The target is a GNAT family N-acetyltransferase from Bacillaceae: MIITGQELTLRAVTKKDAELLLEQPEKYAEQHGLTLPERWPHVHLNIHLPFYHELLQRDIRNQGYGPWVITIDTSIAGDITVQSIPNDKGEIWIGYYIEPGERNKGVASKAIKYLSNWAISQSDITRIYAECDHSNVSSVKALQNAGYLLHHRFKGLDVYSYS

The starting design is a three-helix minibinder of 91 residues: KKKELIKKFQELLKKILKQAKENPDDWDEEEEEEIQDEFKDLIKEFVKAELKEEKEYGKDDDDADDDDVEEQVKMALRNVRRQFFRLFRRN

Backbone model:
Amino acid sequence: MIITGQELTLRAVTKKDAELLLEQPEKYAEQHGLTLPERWPHVHLNIHLPFYHELLQRDIRNQGYGPWVITIDTSIAGDITVQSIPNDKGEIWIGYYIEPGERNKGVASKAIKYLSNWAISQSDITRIYAECDHSNVSSVKALQNAGYLLHHRFKGLDVYSYS
Amino acid sequence: KKKELIKKFQELLKKILKQAKENPDDWDEEEEEEIQDEFKDLIKEFVKAELKEEKEYGKDDDDADDDDVEEQVKMALRNVRRQFFRLFRRN
């Protein structure tokens, strides 16, 4: 599954992609015609992938309820992740990572907006949460520019939501 | 070193999935807490290894190293908890 915007593309990680990213990220990049950043995948994606792979083992229809690779042309610009399938209230959490060379170019806000519009169009999702440290000005701006509103604060974290 | 840590993470997840299949009704809060502690140790190693690589590549933010590690670990643990509840409890 691919979401194509004007300046970037979101590529849902398939079960095969998850296996490659865990074991041979160079082969993932080669198979998709992409340039692998030297230190990508980052820690949060590496932690997420085993859980996501198990989710896909149980039901392949869960594809998209996990990580998406952000690409600009042939460059991997980062990743954006649905952190779990929705709970019984239809709520999900998202997180993202932008490669340092792609930061401050509106990549984060566009990726958040595109993924959020896809997610809300799913019949089982009603609300999206994202957390960031209140001192992380670039993340706060990216969420606000994507149409997220401050929902609440908890122990120094700002929780934003979109519906 | 990241590949070795990923392997340890995968093996821990496989062990837990096997235990959950064999004893679906025996899962309690104490066992869940022990599992999260094991993930926490691996996550700390991941975060430290990643920040060490950033320093070697000329990223120079010494003031944020300890606070950044703790915050990244806390975020990763919340992430694992969300995934864990969806994967095993599905409510």
């Amino acid at each position: 599954m691919i979401i194509t915007g004007q300046e970037l593309t979101l590529r849902a990680v398939t079960k095969k992609d998850a296996e490659l990213l865990l074991e041979q990220p160079e082969k993932y990049a080669e198979q998709h015609g992409l340039t692998l950043p030297e230190r990508w995948p980052h820690v949060h994606l590496n932690i997420h992938l085993p859980f996501y792979h198990e989710l896909l083992q149980r039901d392949i229809r869960n594809q998209g309820y996990g990580p998406w690779v952000i690409t600009i042309d042939t460059s991997i610009a980062g990743d954006i992740t649905v952190q779990s399938i929705p709970n019984d209230k239809g709520e999900i959490w998202i997180g993202y990572y932008i490669e340092p060379g792609e930061r401050n170019k509106g990549v984060a806000s566009k990726a958040i907006k595109y993924l959020s519009n896809w997610a809300i169009s799913q019949s089982d999702i009603t609300r999206i949460y994202a957390e960031c440290d209140h001192s992380n000005v670039s993340s706060v701006k990216a969420l606000q520019n994507a149409g997220y509103l401050l929902h609440h604060r908890f122990k120094g974290l700002d929780v934003y939501s979109y519906s | 070193k990241k590949k070795e840590l990923i392997k340890k993470f995968q093996e821990l997840l496989k062990k837990i999935l096997k235990q959950a299949k064999e004893n679906p009704d025996d899962w309690d809060e104490e066992e869940e807490e022990e599992i999260q502690d094991e993930f926490k140790d691996l996550i700390k190693e991941f975060v430290k290894a990643e920040l060490k690589e950033e320093k070697e590549y000329g990223k120079d933010d010494d003031d944020a190293d300890d606070d950044d590690v703790e915050e990244q670990v806390k975020m990763a643990l919340r992430n694992v908890r969300r995934q864990f509840f969806r994967l095993f409890r599905r409510n």

The site centres on a hydrophobic patch formed by the target's Val43, Ile47, Pro50 and Phe51. Around it lie the target's loop residues Glu38 to His42 and Gln83 to Asn87, and its acidic Glu131 and Asp133. All structures and effects on binding here are computed, not measured. Each variant makes swaps in the parent, the best binder so far.

Q: Lys7 in helix 1 has no lasting contact with the target. Does K7R help, hurt or make no difference?

A: It is predicted to be neutral, so the parent stays. Arginine keeps the charge and finds no steady partner either.

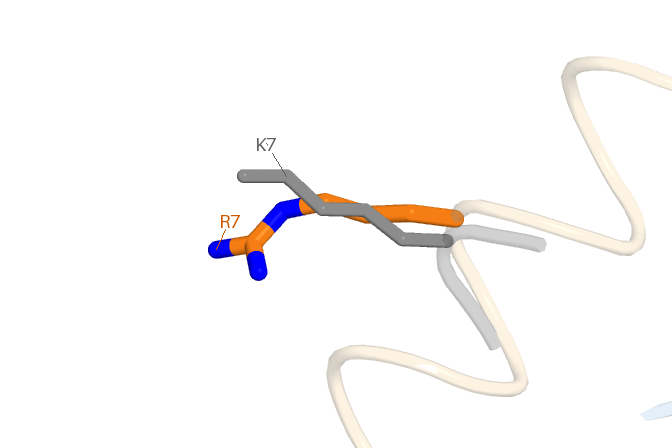
K7R, with the old side chain gray and the new one orange; target residues, blue in close-ups, are too distant to appear here. Here and below, any dashes link polar atoms that lie close in one sampled model; some don't hold up in repeat predictions, and the text doesn't count them.

Q: Ile43 in helix 2 rests against target Ile47. What does I43L do to affinity?

A: It lowers predicted affinity and is dropped. Leucine still meets target Ile47, so the contacts hardly explain the loss, though isoleucine's branching may fit better.

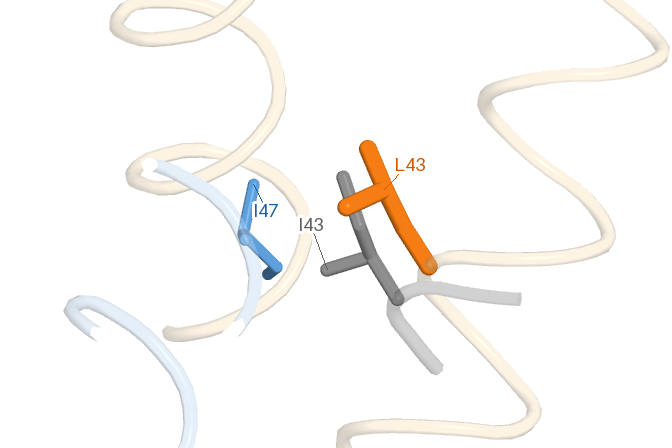
I43L beside target Ile47.

Q: In helix 2, Phe46 covers target Val43, Asn46 and Ile47, while binder Glu54 grazes target Arg39 and His42. Could you tell me whether F46I with E54K improves affinity?

A: No, predicted affinity is steady, and the parent stays. The smaller Ile46 retains only target Val43, while Lys54 leans on target Arg39. The loss and gain may offset each other.

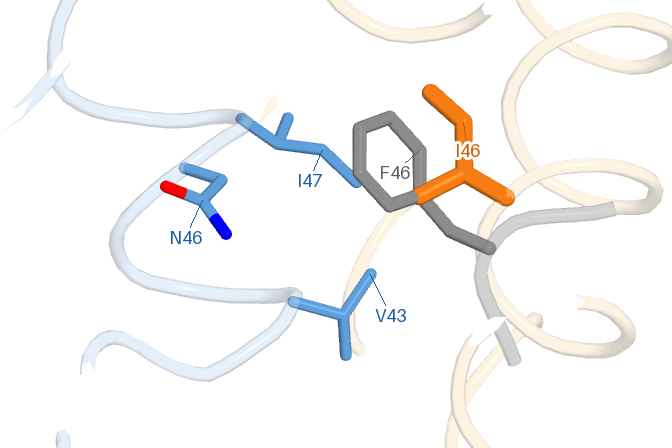
F46I with target Val43, Asn46 and Ile47.

Q: Val80 in helix 3 sits against target Phe51. How does V80S rate?

A: It hurts predicted binding and is discarded. Serine still reaches the ring, but a hydroxyl is probably a poor partner for that nonpolar surface. Elsewhere, binder Glu50 loses its hydrogen bond to target His42.

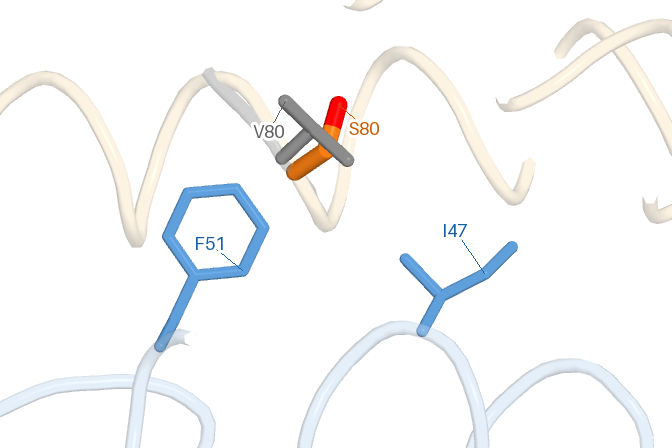
V80S with target Ile47 and Phe51.

Q: Phe9 in helix 1 contacts target Ile47 and Phe51. What does F9L do to affinity?

A: It leaves computed affinity about unchanged and is not kept. Leucine meets target Ile47 and Pro50, suggesting that an aromatic ring is dispensable here.

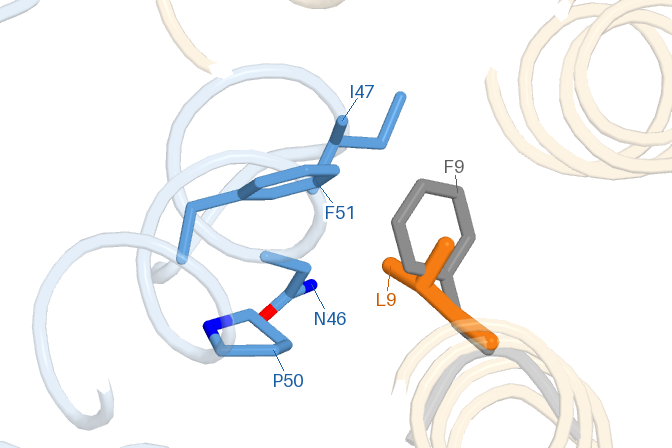
F9L among target Asn46, Ile47, Pro50 and Phe51.

Q: Binder Phe9 lies against target Ile47 and Phe51, and binder Glu54 skims target Arg39 and His42. Would F9W with E54D improve affinity?

A: No, modelled affinity holds level, and the parent stands. Trp9 spans target Ile47, Pro50 and Phe51 and hydrogen-bonds to that isoleucine's backbone, while Asp54 only brushes target His42. The added contacts bring no evident benefit.

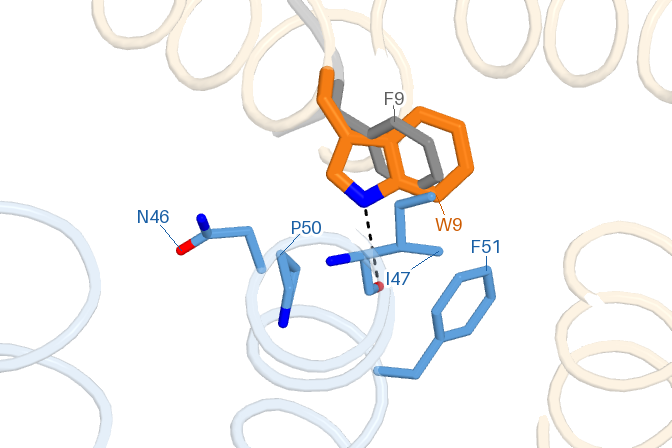
F9W among target Asn46, Ile47, Pro50 and Phe51.

Q: Binder Phe9 touches target Ile47 and Phe51, and binder Glu50 lies against target His42 and Val43, hydrogen-bonding to both. In helix 3, Glu71 sits near target Asp133, and Ala76 scarcely reaches target His44 and Ile47. Do F9L, E50S, E71K and A76Y together help, hurt or neither?

A: They help predicted binding, and this variant becomes the parent. Leu9 meets target Ile47 and Pro50, and Ser50 keeps only the bond to target His42. Lys71 turns a repulsion into a salt bridge with target Asp133, while Tyr76 spreads across target Val43, His44 and Ile47. Binder Lys2 also gains a bond to the backbone of target Pro41. Matching the charge and filling the gap plausibly contribute, but neither is tested alone.

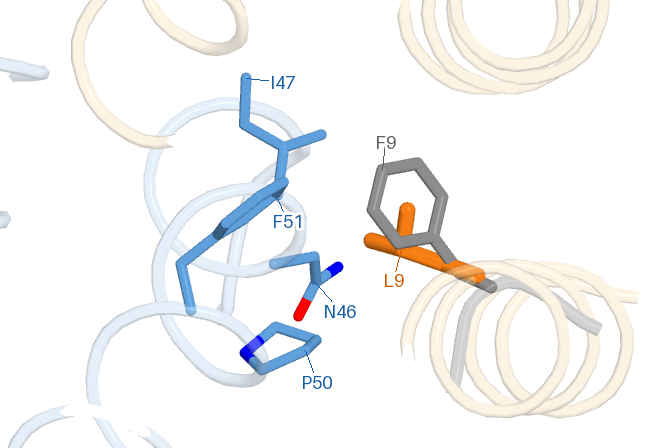
F9L with target Asn46, Ile47, Pro50 and Phe51.

Q: Binder Lys2 hydrogen-bonds to the backbone of target Arg39 and Pro41, and Lys3 grazes target Glu23. Binder Glu53 contacts target Arg39, and Arg86 lies along target Ser84, Ile85 and Asn87. What do K2R, K3I, E53K and R86K do to affinity?

A: They lower predicted affinity sharply and are dropped. Arg2 bonds instead to target Asn46 and the backbone of target Leu21 and Leu22. The binder's Ile3, Lys53 and Lys86 make only glancing contacts, and its Leu87 loses hold of target Glu54, Leu55 and Arg58. Disturbing both ends of the interface may explain the drop, though no single swap can be blamed.

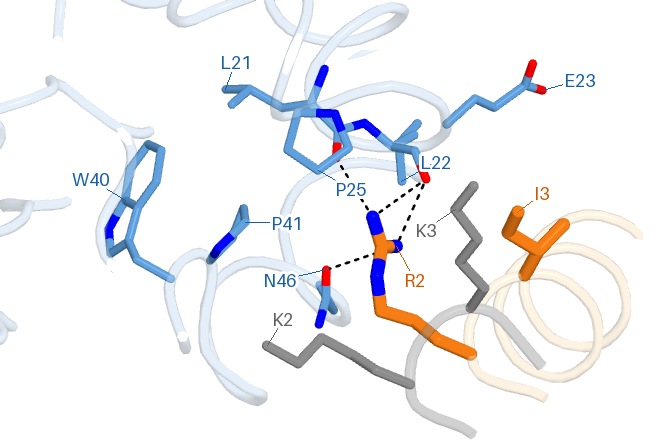
K2R and K3I with target Leu21, Leu22, Glu23, Pro41 and Asn46.

Q: Binder Leu9 meets target Ile47 and Pro50, and Val80 meets target Phe51. Could you say whether L9M with V80L improves affinity?

A: No, predicted affinity drops steeply, so the parent stays. Met9 retains only target Ile47, Leu80 still touches target Phe51, and the binder shifts on the target. The larger leucine may crowd the central patch, but its effect cannot be separated from methionine's.

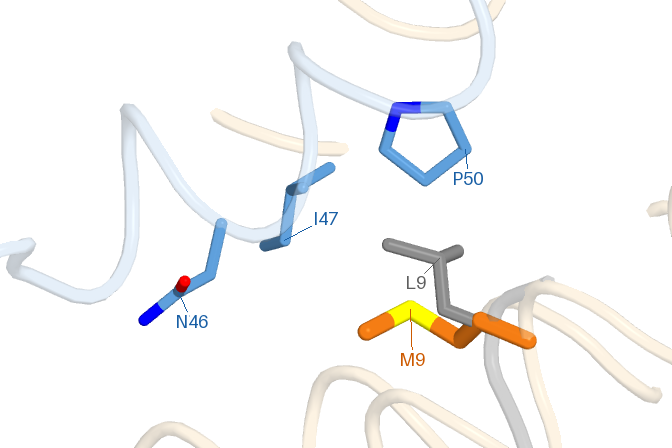
L9M with target Asn46, Ile47 and Pro50.

Q: Binder Phe46 now touches target Val43 and Asn46. Binder Gln83, in helix 3, contacts target His48 and Phe51, hydrogen-bonding to the histidine. How do F46M and Q83S rate?

A: They are predicted to help, and both carry forward. Met46 lies against target Asn46 and Ile47. Ser83 keeps contact with target Phe51 and bonds to the backbone of the target's own Gln83, while binder Phe84 now reaches target Phe51 too. A flexible methionine and a compact serine may together let the helices settle better.

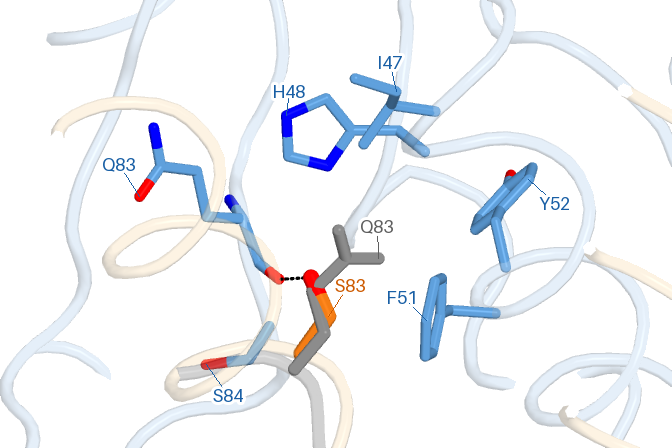
Q83S with target His48, Phe51, Gln83 and their neighbours.

Q: Binder Leu17 touches target Glu54, and Glu53 touches target Arg39. Binder Tyr57 lies over target Glu38 and Arg39, bonding to the former, and Arg86 follows target Ser84, Ile85 and Asn87. What do L17V, E53R, Y57S and R86K do to affinity?

A: They lower computed affinity and are not kept. Val17 preserves its contact, and Arg53 and Ser57 both hydrogen-bond to target Arg39. However, Arg53 brings like charges together, the tyrosine's contacts with target Glu38 vanish, and Lys86 has no stable partner. Any of these could contribute.

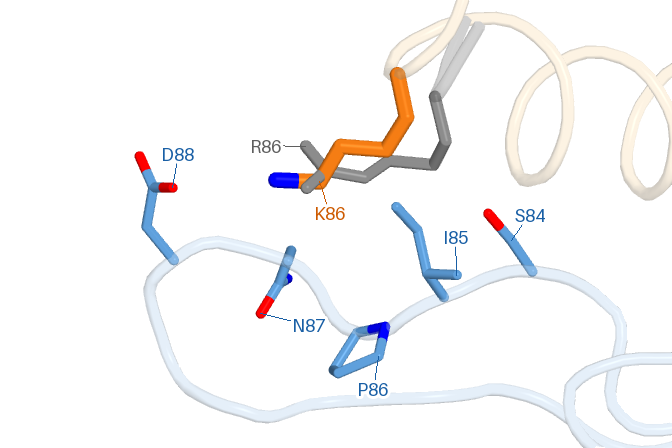
R86K by the target stretch from Ser84 to Asp88.

Q: Arg90, in the binder's tail, makes no regular target contact. Does R90K improve affinity?

A: No, predicted affinity is steady, and the parent remains. Lysine is just as unengaged, which probably explains the tolerance.

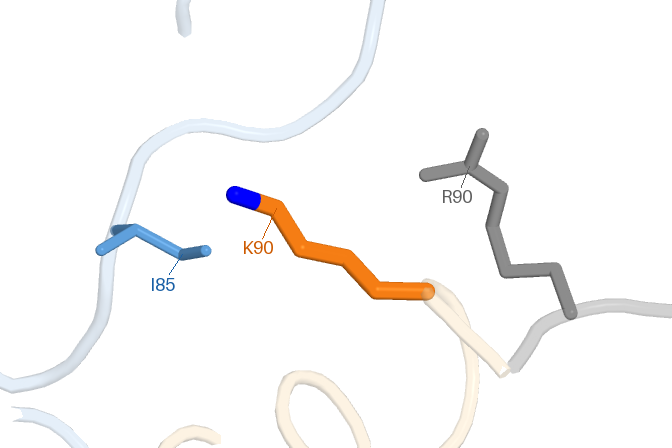
R90K near target Ile85, with the old binder overlaid on the new pose.

Q: Arg86, late in helix 3, runs along target Ser84, Ile85 and Asn87. Is R86G helpful, harmful or neutral?

A: It helps predicted binding and joins the parent. Glycine itself hardly meets the loop, but binder Arg89 now settles against target Ile85, Pro86 and Asn87. Removing the side chain probably makes room for this better-placed arginine, which a long lysine would not do.

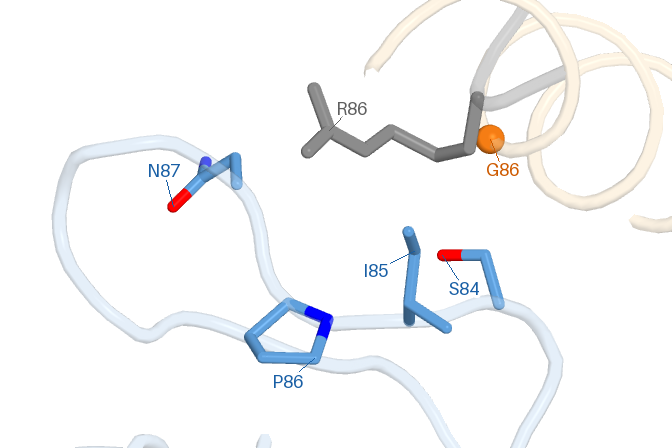
R86G with target Ser84, Ile85, Pro86 and Asn87.

Q: Binder Lys7 now brushes target Glu23, and Asn79 in helix 3 touches and hydrogen-bonds to target Gln83. What do K7R and N79Q do to affinity?

A: They leave modelled affinity about the same and are not adopted. Arg7 forms a salt bridge with target Glu23. Gln79 still touches target Gln83 but bonds to target His44 and His48 instead. These polar contacts may only repay the cost of displacing water.

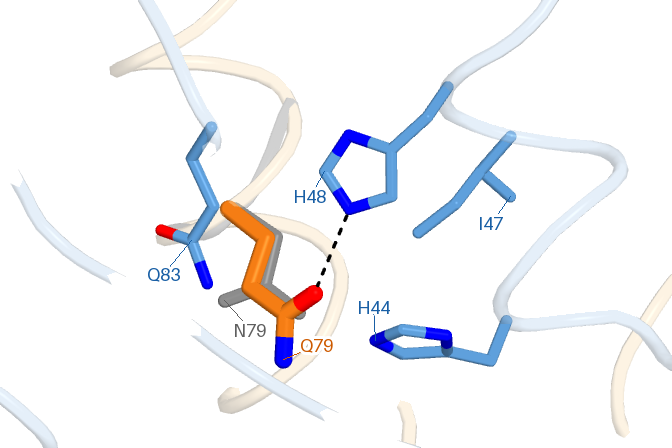
N79Q with target His44, Ile47, His48 and Gln83.

Q: Binder Lys7 skims target Glu23, and Glu53 contacts target Arg39, with a backbone hydrogen bond. Binder Met75 grazes target Glu131, which forms a salt bridge with binder Arg78. Would K7H, E53Y, M75R and R78K improve affinity?

A: No, predicted affinity drops, and the parent stays. His7 bonds to target Glu23, Tyr53 touches target Arg39 without the backbone bond, Arg75 finds no lasting partner, and Lys78 keeps the salt bridge. Losing the negative charge beside target Arg39 may matter, but the contacts do not single out a cause.

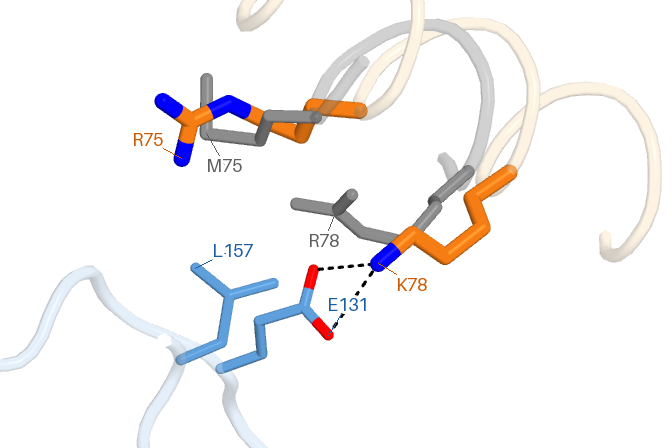
R78K and M75R with target Glu131 and Leu157.

Q: Binder Asn79 rests on target Gln83 and hydrogen-bonds to it. How does N79Q rate alone?

A: It is predicted to be neutral and is left out. Glutamine again bonds to target His44 and His48 while touching target Gln83, apparently an even trade.

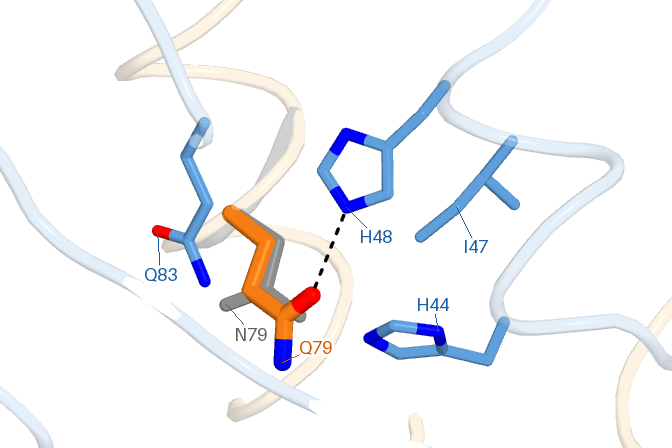
N79Q among target His44, Ile47, His48 and Gln83.

The best design carries F9L, F46M, E50S, E71K, A76Y, Q83S and R86G. It is predicted to bind far better than the starting design, and its interface is modelled with confidence.

Its sequence is: KKKELIKKLQELLKKILKQAKENPDDWDEEEEEEIQDEFKDLIKEMVKASLKEEKEYGKDDDDADDDDVEKQVKMYLRNVRRSFFGLFRRN

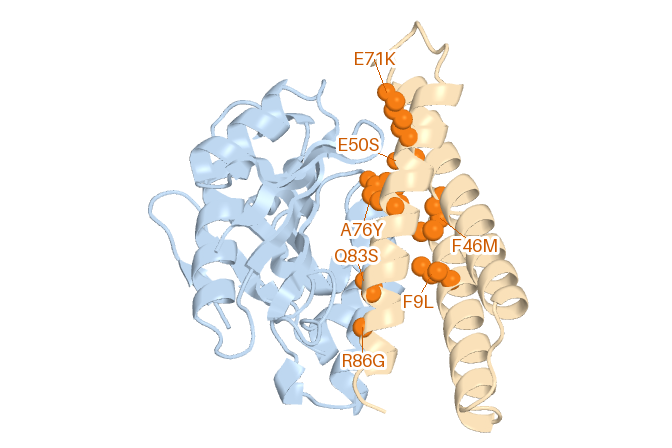
The final complex, with the target pale blue, the binder pale orange and side chains that differ from the start as orange spheres.

The predictions favor a close hydrophobic fit over target Val43, Ile47, Pro50 and Phe51, supplied by the binder's Leu9, Leu13, Phe39, Met46, Tyr76, Val80, Phe84 and Leu87. Binder position 9 accepts leucine, phenylalanine or tryptophan, whereas position 43 prefers isoleucine to leucine, and position 80 prefers valine to serine.

Around that patch, the favored design sets positive Lys71, Arg78 and Arg82 opposite target Asp133 and Glu131, and keeps Glu53 and Tyr57 at the target's Glu38 and Arg39 loop. It has small residues at binder positions 83 and 86, with Arg89 reaching target Ser84 to Asn87.

The predictions argue against pairing methionine at binder position 9 with leucine at 80. They also disfavor every combination tried that replaces binder Glu53 or puts lysine at 86, although neither change is isolated. Extra polar contacts from binder positions 7 and 79 bring no predicted gain.